The target is a DUF222 domain-containing protein from Pseudonocardia, or possibly one domain of it: MYLSTEQARALELLDGRDARVDQLRAPVARQLHDRGLIDADGAVTAAGAVVVEVIYAQRFADGVAEMKARIRHHRLGRPGG

The starting binder is an antibody Fv made of heavy-chain and light-chain variable domains: VH: QVQLQESGPGLVKPSETLSLTCTVSGFSVSSYANHWVRQAPGKGLEWLGVIGKDGSTIYNTPFTSRLTISVDTSKNQFSLKLSSVTAADTAVYYCARENDESIDHWGQGTLVTVSS VL: EIVLTQSPDFQSVTPKEKVTITCRASQSIAKSLHWYQQKPDQSPKLLIKHASTLESGIPSRFSGSGSGTDFTLTINSLEAEDAATYYCQQDLLAPYTFGQGTKLEIK

Co-folded model of the target and the binder:
Amino acid sequence: MYLSTEQARALELLDGRDARVDQLRAPVARQLHDRGLIDADGAVTAAGAVVVEVIYAQRFADGVAEMKARIRHHRLGRPGG
Amino acid sequence: QVQLQESGPGLVKPSETLSLTCTVSGFSVSSYANHWVRQAPGKGLEWLGVIGKDGSTIYNTPFTSRLTISVDTSKNQFSLKLSSVTAADTAVYYCARENDESIDHWGQGTLVTVSS
Amino acid sequence: EIVLTQSPDFQSVTPKEKVTITCRASQSIAKSLHWYQQKPDQSPKLLIKHASTLESGIPSRFSGSGSGTDFTLTINSLEAEDAATYYCQQDLLAPYTFGQGTKLEIK
């Protein structure tokens, strides 16, 4: 089951208490609820919390991959290096 | 053919209530979320609020105590009321439709001047 | 509240040149960023939705890119009719906000 980037960001913000569900566009909130990631009151469920952990893990992995690519670029692109 | 048209008085006295109606055609007002946005002369766009398909509303923070957005499905209209106006509320007011999670159609705009 | 900062505020451009306008969000808004064109004395018009999706009826010389905090509107061969003010807008979180605008003029 895939989340859009908007849905993933919204779930992260709800989990962190950085947003309230009533600040979200209704279709986004409904999609998170229908997928069992938030309850009727907009609180993140146990399933939602696991998805947030996956989001953080993927962001960390992407950051590591990007840093490795930048290091390789600098090494290959350095004159006289 | 999707159309939105603002109507209402162009001149409002300070401390009174600004009242506008958006008449829509080519769609049912209750099938989309609908927005009010304003633009002071020579300035940028300012979002005022939205009314959703279910009649729920969200207002921009400075307006929460003064703004009411409502819908009349039988007339295919939605409305704006802004109480206790001052000169700072002088602007062109736009109504707009949300489709596919973005604003895709705007009314022509109506200038409202707040003056004694 | 999510602040959108556009750059530049103003640009005078020769026809046929490539134009780039940027919008930076104060926090990640994923792809919940839309671009509007407003010609003098006219209503805004949707150009690009969801950061990069071209609205039906908009010329293909317009494109959008970005995700997160940094977004770009590109016009790949400016035409005289493109003289307008351009606004980015976010709708991830209420209150929804617009950038301050970028005015393009033709040299």

Residues are numbered sequentially along each chain, rather than by an antibody convention. All structures and outcomes here are computed predictions, plausible but untested by experiment.

The site on the target combines helical residues, including Thr5, Glu6, Arg9, Leu13 and Gln23, with loop residues such as Ala19 and Arg25. The light chain makes most of the starting contacts: CDR-L1 meets Thr5, Glu6 and Arg9, while CDR-L3 lies against Glu6, Leu13, Ala19 and Gln23. Light-chain Asp91 and heavy-chain Glu101 form salt bridges with target Arg25. Each mutant is made from, and compared with, the current lead, meaning the best design up to that point.

The first mutant combines light-chain Ala30Gln and Ser32Tyr in CDR-L1. Ala30 rests against target Thr5, and Ser32 hydrogen-bonds to target Glu6. Relative to the starting design, the pair is predicted to weaken the association. The mutant has no reliable modelled pose, so its contacts are unknown. The larger side chains may crowd the helix, but this comparison cannot assign the loss to either one.

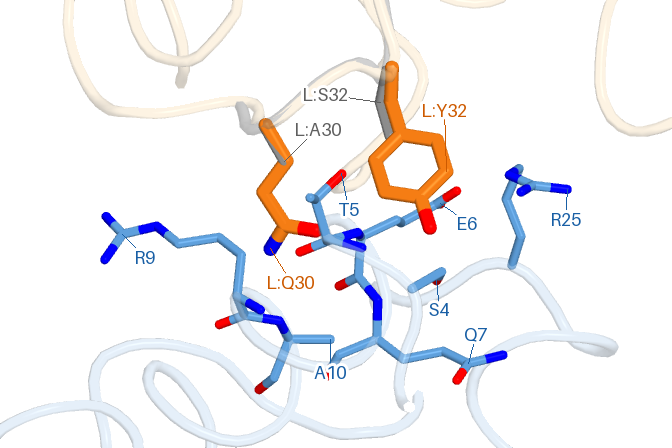
Light-chain Ala30Gln and Ser32Tyr are overlaid on the earlier pose near target Thr5, Glu6, Arg9 and Arg25, with old side chains in gray, new ones in orange and target residues in blue. In every panel, a dashed line is a polar contact in that particular model; a bond that most other predictions lack is treated as absent in the text.

Light-chain Ser28Tyr alters a CDR-L1 residue that lies against target Arg9 and hydrogen-bonds to it through the backbone. With this replacement, predicted binding goes down. The placement of the tyrosine is uncertain. A backbone hydrogen bond needs no particular side chain, but it does need a close approach, which a bulky ring may prevent.

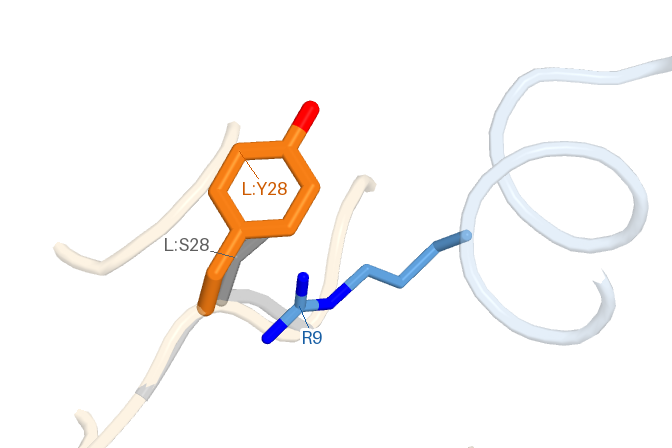
Light-chain Ser28Tyr is shown beside target Arg9.

Light-chain Ser32Asp puts a carboxylate in place of the hydroxyl that bonds to target Glu6. The modelled interface is likely worse than that of the current lead. No dependable pose emerges, although repulsion is a reasonable inference, since a hydrogen-bond donor next to a glutamate has become another negative charge.

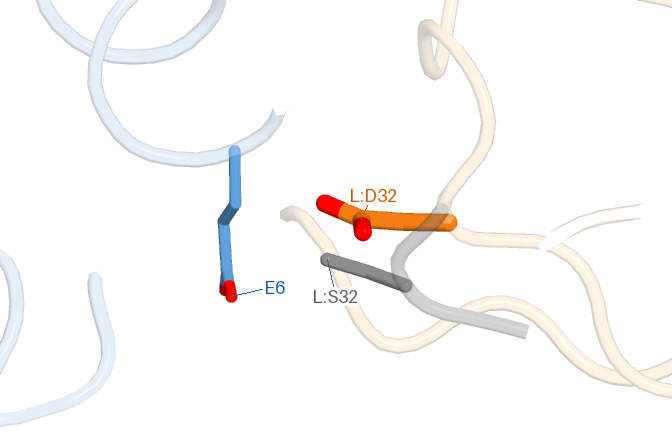
Light-chain Ser32Asp is shown with target Glu6.

In CDR-H2, heavy-chain Ile58Met replaces a residue that only grazes target Asp22 and Leu24. Predicted affinity is about the same, and the starting design remains the current lead. The methionine settles against target Gln23, but this contact apparently earns little, perhaps because a flexible side chain must give up freedom to make it.

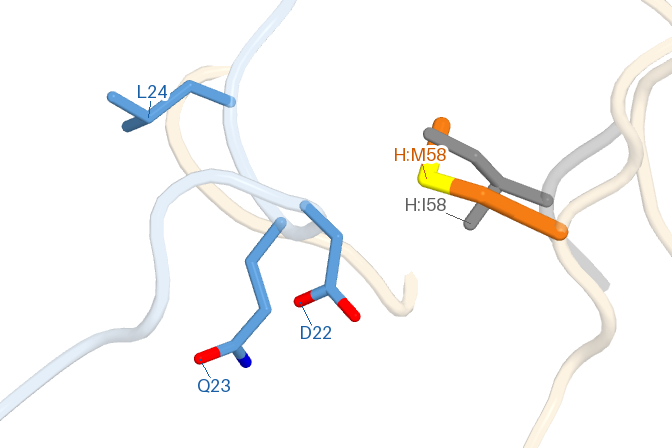
Heavy-chain Ile58Met is shown with target Asp22, Gln23 and Leu24.

Heavy-chain Glu101Ile removes a charge from CDR-H3. The glutamate lies against target Arg25 in a salt bridge and is also close to target Glu6. The prediction is a gain in binding, and this mutant becomes the current lead. The isoleucine only brushes Arg25, but the backbone of heavy-chain Asp100 now hydrogen-bonds to that arginine, and light-chain Leu92 gains contact with target Arg9. Relief of the repulsion from Glu6, together with these adjustments, probably outweighs the lost salt bridge. The value of an ion pair depends on the other charges around it.

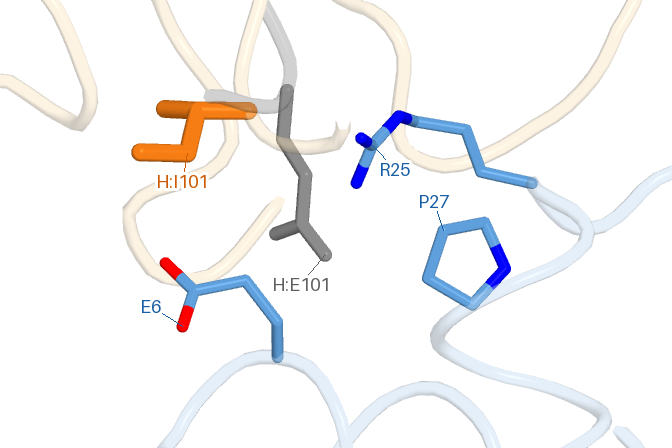
Heavy-chain Glu101Ile is shown among target Glu6, Arg25 and Pro27.

Light-chain Ala94Gly deletes a methyl group in CDR-L3. The alanine sits against target Gln23 and also holds it through backbone hydrogen bonds. This mutant likely ranks below the current lead as a binder. The hydrogen bonds survive, but the packing is lost, and new contacts from heavy-chain Ile58 to Gln23 and from light-chain His50 to target Glu6 do not make up the difference. The methyl group probably fills useful space, and glycine may also loosen the loop.

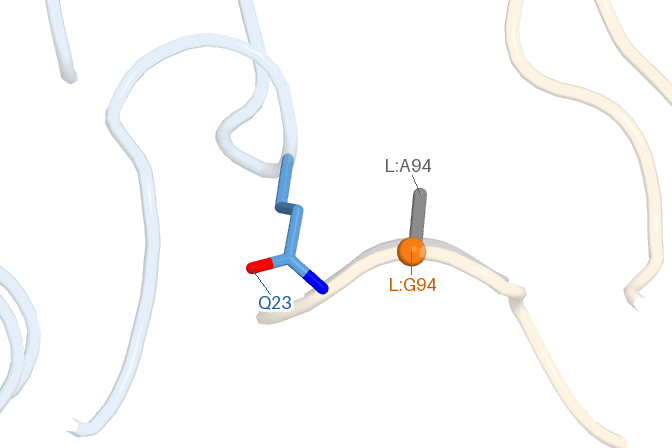
Light-chain Ala94Gly is shown beside target Gln23.

Light-chain Ala30Gly makes the same deletion in CDR-L1, where the alanine touches target Thr5. It is predicted to weaken the association greatly relative to the current lead. The binder can no longer be placed with confidence. A plausible reading is that alanine both fits snugly against Thr5 and restrains the loop, and that glycine does neither.

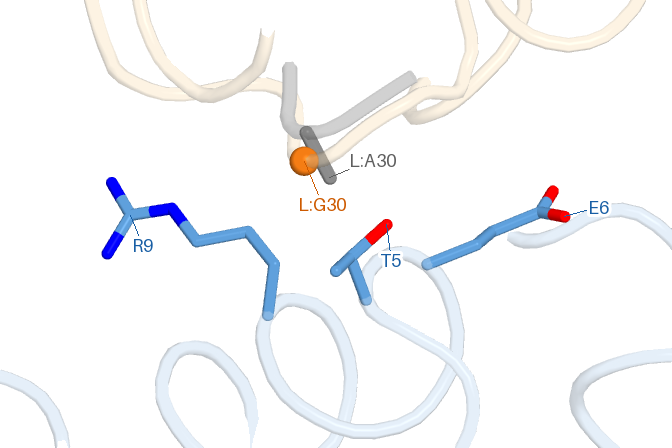
Light-chain Ala30Gly is shown with target Thr5, Glu6 and Arg9.

Light-chain Ser32Tyr now appears alone, in a background where the serine makes only slight contact with target Glu6. Expected binding goes down sharply. The bound arrangement is again unresolved, but the ring may be too large for the space beside Glu6. This replacement could therefore account for the earlier double mutant, while the separate effect of light-chain Ala30Gln remains unknown.

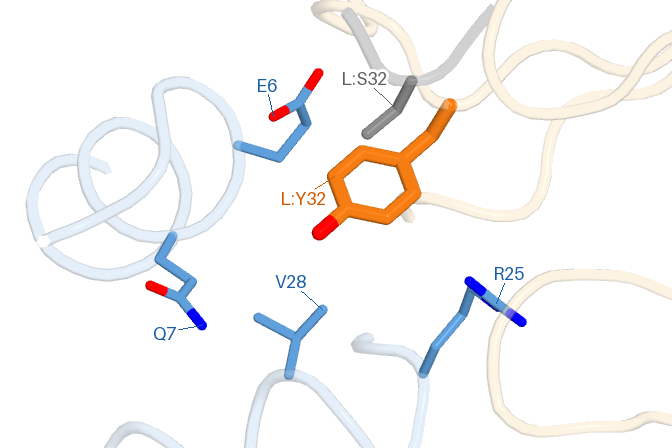
Light-chain Ser32Tyr is shown with target Glu6, Gln7, Arg25 and Val28.

Light-chain Ser32Asp also recurs in this background, replacing the same serine at the edge of target Glu6. The computed interface is likely poorer than that of the current lead. This time there is a pose to inspect, and it shows the aspartate pressed against Glu6 with their negative charges close together. That supports the earlier inference of repulsion.

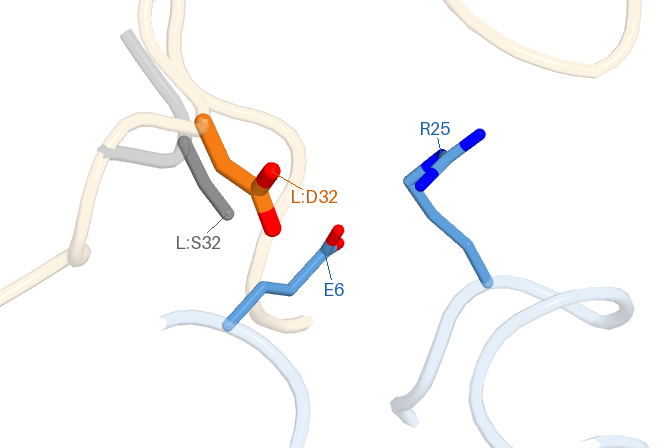
Light-chain Ser32Asp is shown with target Glu6 and Arg25.

Heavy-chain Ile58Tyr brings an aromatic ring to CDR-H2, where the isoleucine now just reaches target Asp22. Predicted affinity is greatly improved, and the mutant becomes the current lead, carrying heavy-chain Glu101Ile with it. The tyrosine lies against target Asp22 and Gln23 and hydrogen-bonds to target Arg20. Its advantage probably comes from pairing a broad, rigid surface with a polar tip, a combination that methionine lacks.

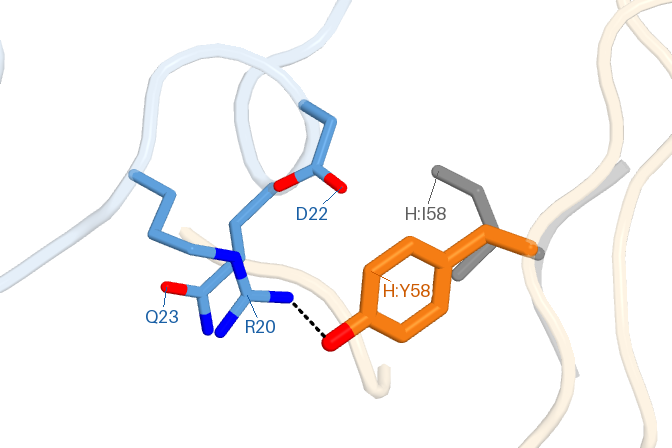
Heavy-chain Ile58Tyr is shown with target Arg20, Asp22 and Gln23.

Heavy-chain Tyr58Leu exchanges that tyrosine, with its contacts to target Arg20, Asp22 and Gln23, for an aliphatic residue. The prediction is a large loss of binding. Leucine makes no bond to Arg20 and only skims Asp22 and Gln23, which suggests that hydrophobic character alone is insufficient on this polar patch.

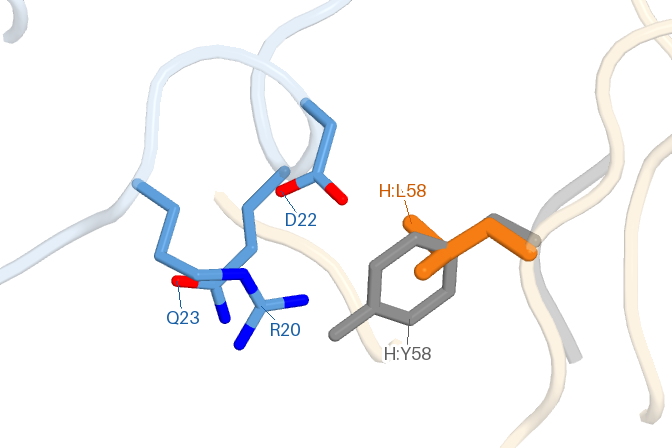
Heavy-chain Tyr58Leu is shown near target Arg20, Asp22 and Gln23.

Heavy-chain Tyr58His substitutes a smaller, polar ring for the tyrosine that spans the same target residues. This mutant likely ranks far below the current lead as a binder. Histidine keeps the contact with Gln23 but loses those with Arg20 and Asp22. Aromaticity and the ability to hydrogen-bond seem to help here only when the side chain has enough reach.

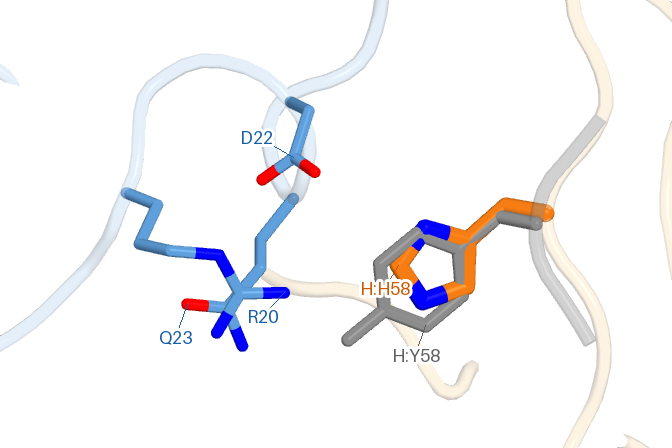
Heavy-chain Tyr58His is shown beside target Arg20, Asp22 and Gln23.

Light-chain Leu93Phe enlarges the CDR-L3 residue that nestles against target Leu13 and Ala19. Relative to the current lead, the modelled association is much weaker. No trustworthy pose is available to show why. Both side chains are hydrophobic, so shape is the likelier cause: a flat, rigid ring may not fit where the branched leucine does.

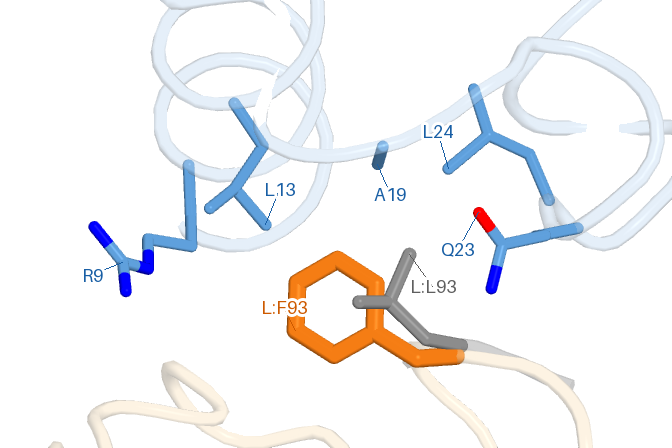
Light-chain Leu93Phe is overlaid on the earlier pose among target Arg9, Leu13, Ala19, Gln23 and Leu24.

Heavy-chain Asn99Ile changes a CDR-H3 residue that has only marginal contact with target Arg25. Predicted binding falls steeply. The isoleucine makes no persistent contact with the target, and neighbouring heavy-chain Asp100 no longer rests on target Pro27. The direct contacts hardly explain so large an effect. Asparagine may support a loop conformation that the beta-branched isoleucine disfavors.

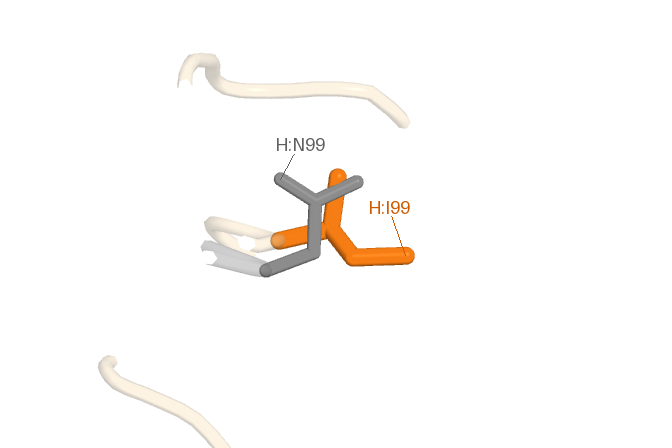
Heavy-chain Asn99Ile is shown with no target residue close enough to be drawn.

Light-chain His50Asn and Ala94Lys come as a pair. In the current lead, His50 of CDR-L2 hydrogen-bonds to target Glu6, while Ala94 retains its packing and backbone bonds with target Gln23. The modelled interface is likely better than that of the current lead, and both replacements are kept. Lys94 preserves the Gln23 contacts and adds hydrogen bonds to the backbone of target Asp22 and Leu24, whereas Asn50 has no lasting contact with the target. Elsewhere, light-chain Leu93 gains contact with Gln23, and heavy-chain Glu98 loses a salt bridge to target Arg25. A lysine amino group is a natural partner for backbone carbonyls and may explain the gain, but neither replacement is tested alone, so the credit belongs to the pair.

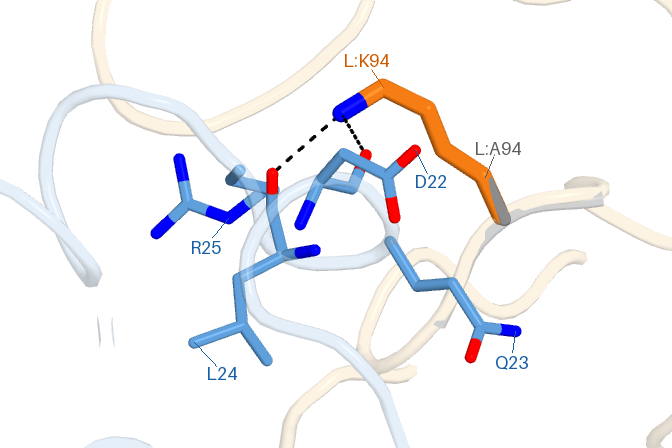
Light-chain Ala94Lys is shown with target Asp22, Gln23, Leu24 and Arg25.

The best design overall carries heavy-chain Ile58Tyr and Glu101Ile together with light-chain His50Asn and Ala94Lys. It is predicted to bind far better than the starting design, and its interface is modelled with confidence.

Its sequence is: VH: QVQLQESGPGLVKPSETLSLTCTVSGFSVSSYANHWVRQAPGKGLEWLGVIGKDGSTYYNTPFTSRLTISVDTSKNQFSLKLSSVTAADTAVYYCARENDISIDHWGQGTLVTVSS VL: EIVLTQSPDFQSVTPKEKVTITCRASQSIAKSLHWYQQKPDQSPKLLIKNASTLESGIPSRFSGSGSGTDFTLTINSLEAEDAATYYCQQDLLKPYTFGQGTKLEIK

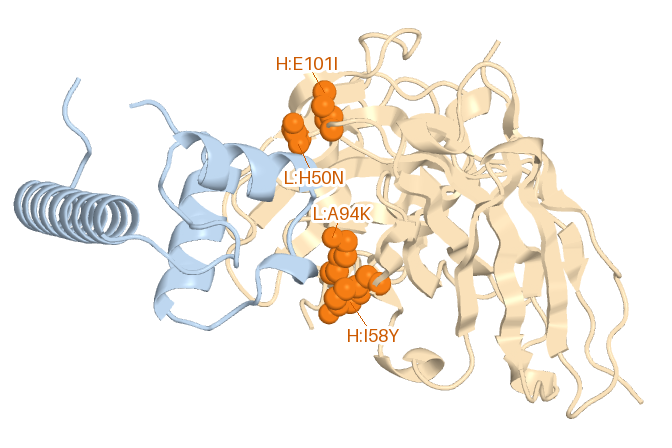
The whole final complex is shown with the target in pale blue, the binder in pale orange and the side chains that differ from the start as orange spheres.

Against this target, the predictions favor a compact CDR-L1, with light-chain Ser28 at target Arg9, Ala30 at Thr5 and Ser32 at Glu6. In CDR-L3, the favored design uses light-chain Leu92 and Leu93 to cover the patch around target Leu13 and Ala19, and Asp91 to pair with target Arg25. Light-chain position 94 holds target Gln23 through its backbone and appears to need a side chain as well, with lysine favored when accompanied by light-chain Asn50. On the heavy chain, the clearest preference is for tyrosine at position 58, which covers target Asp22 and Gln23 while reaching Arg20. Heavy-chain position 101 does better with uncharged isoleucine than with glutamate, and Asn99 is worth keeping despite its scant contact.

The predictions disfavor added negative charge beside target Glu6, bulky aromatic rings at light-chain positions 28, 32 and 93, glycine at light-chain positions 30 and 94, and shorter substitutes for heavy-chain Tyr58.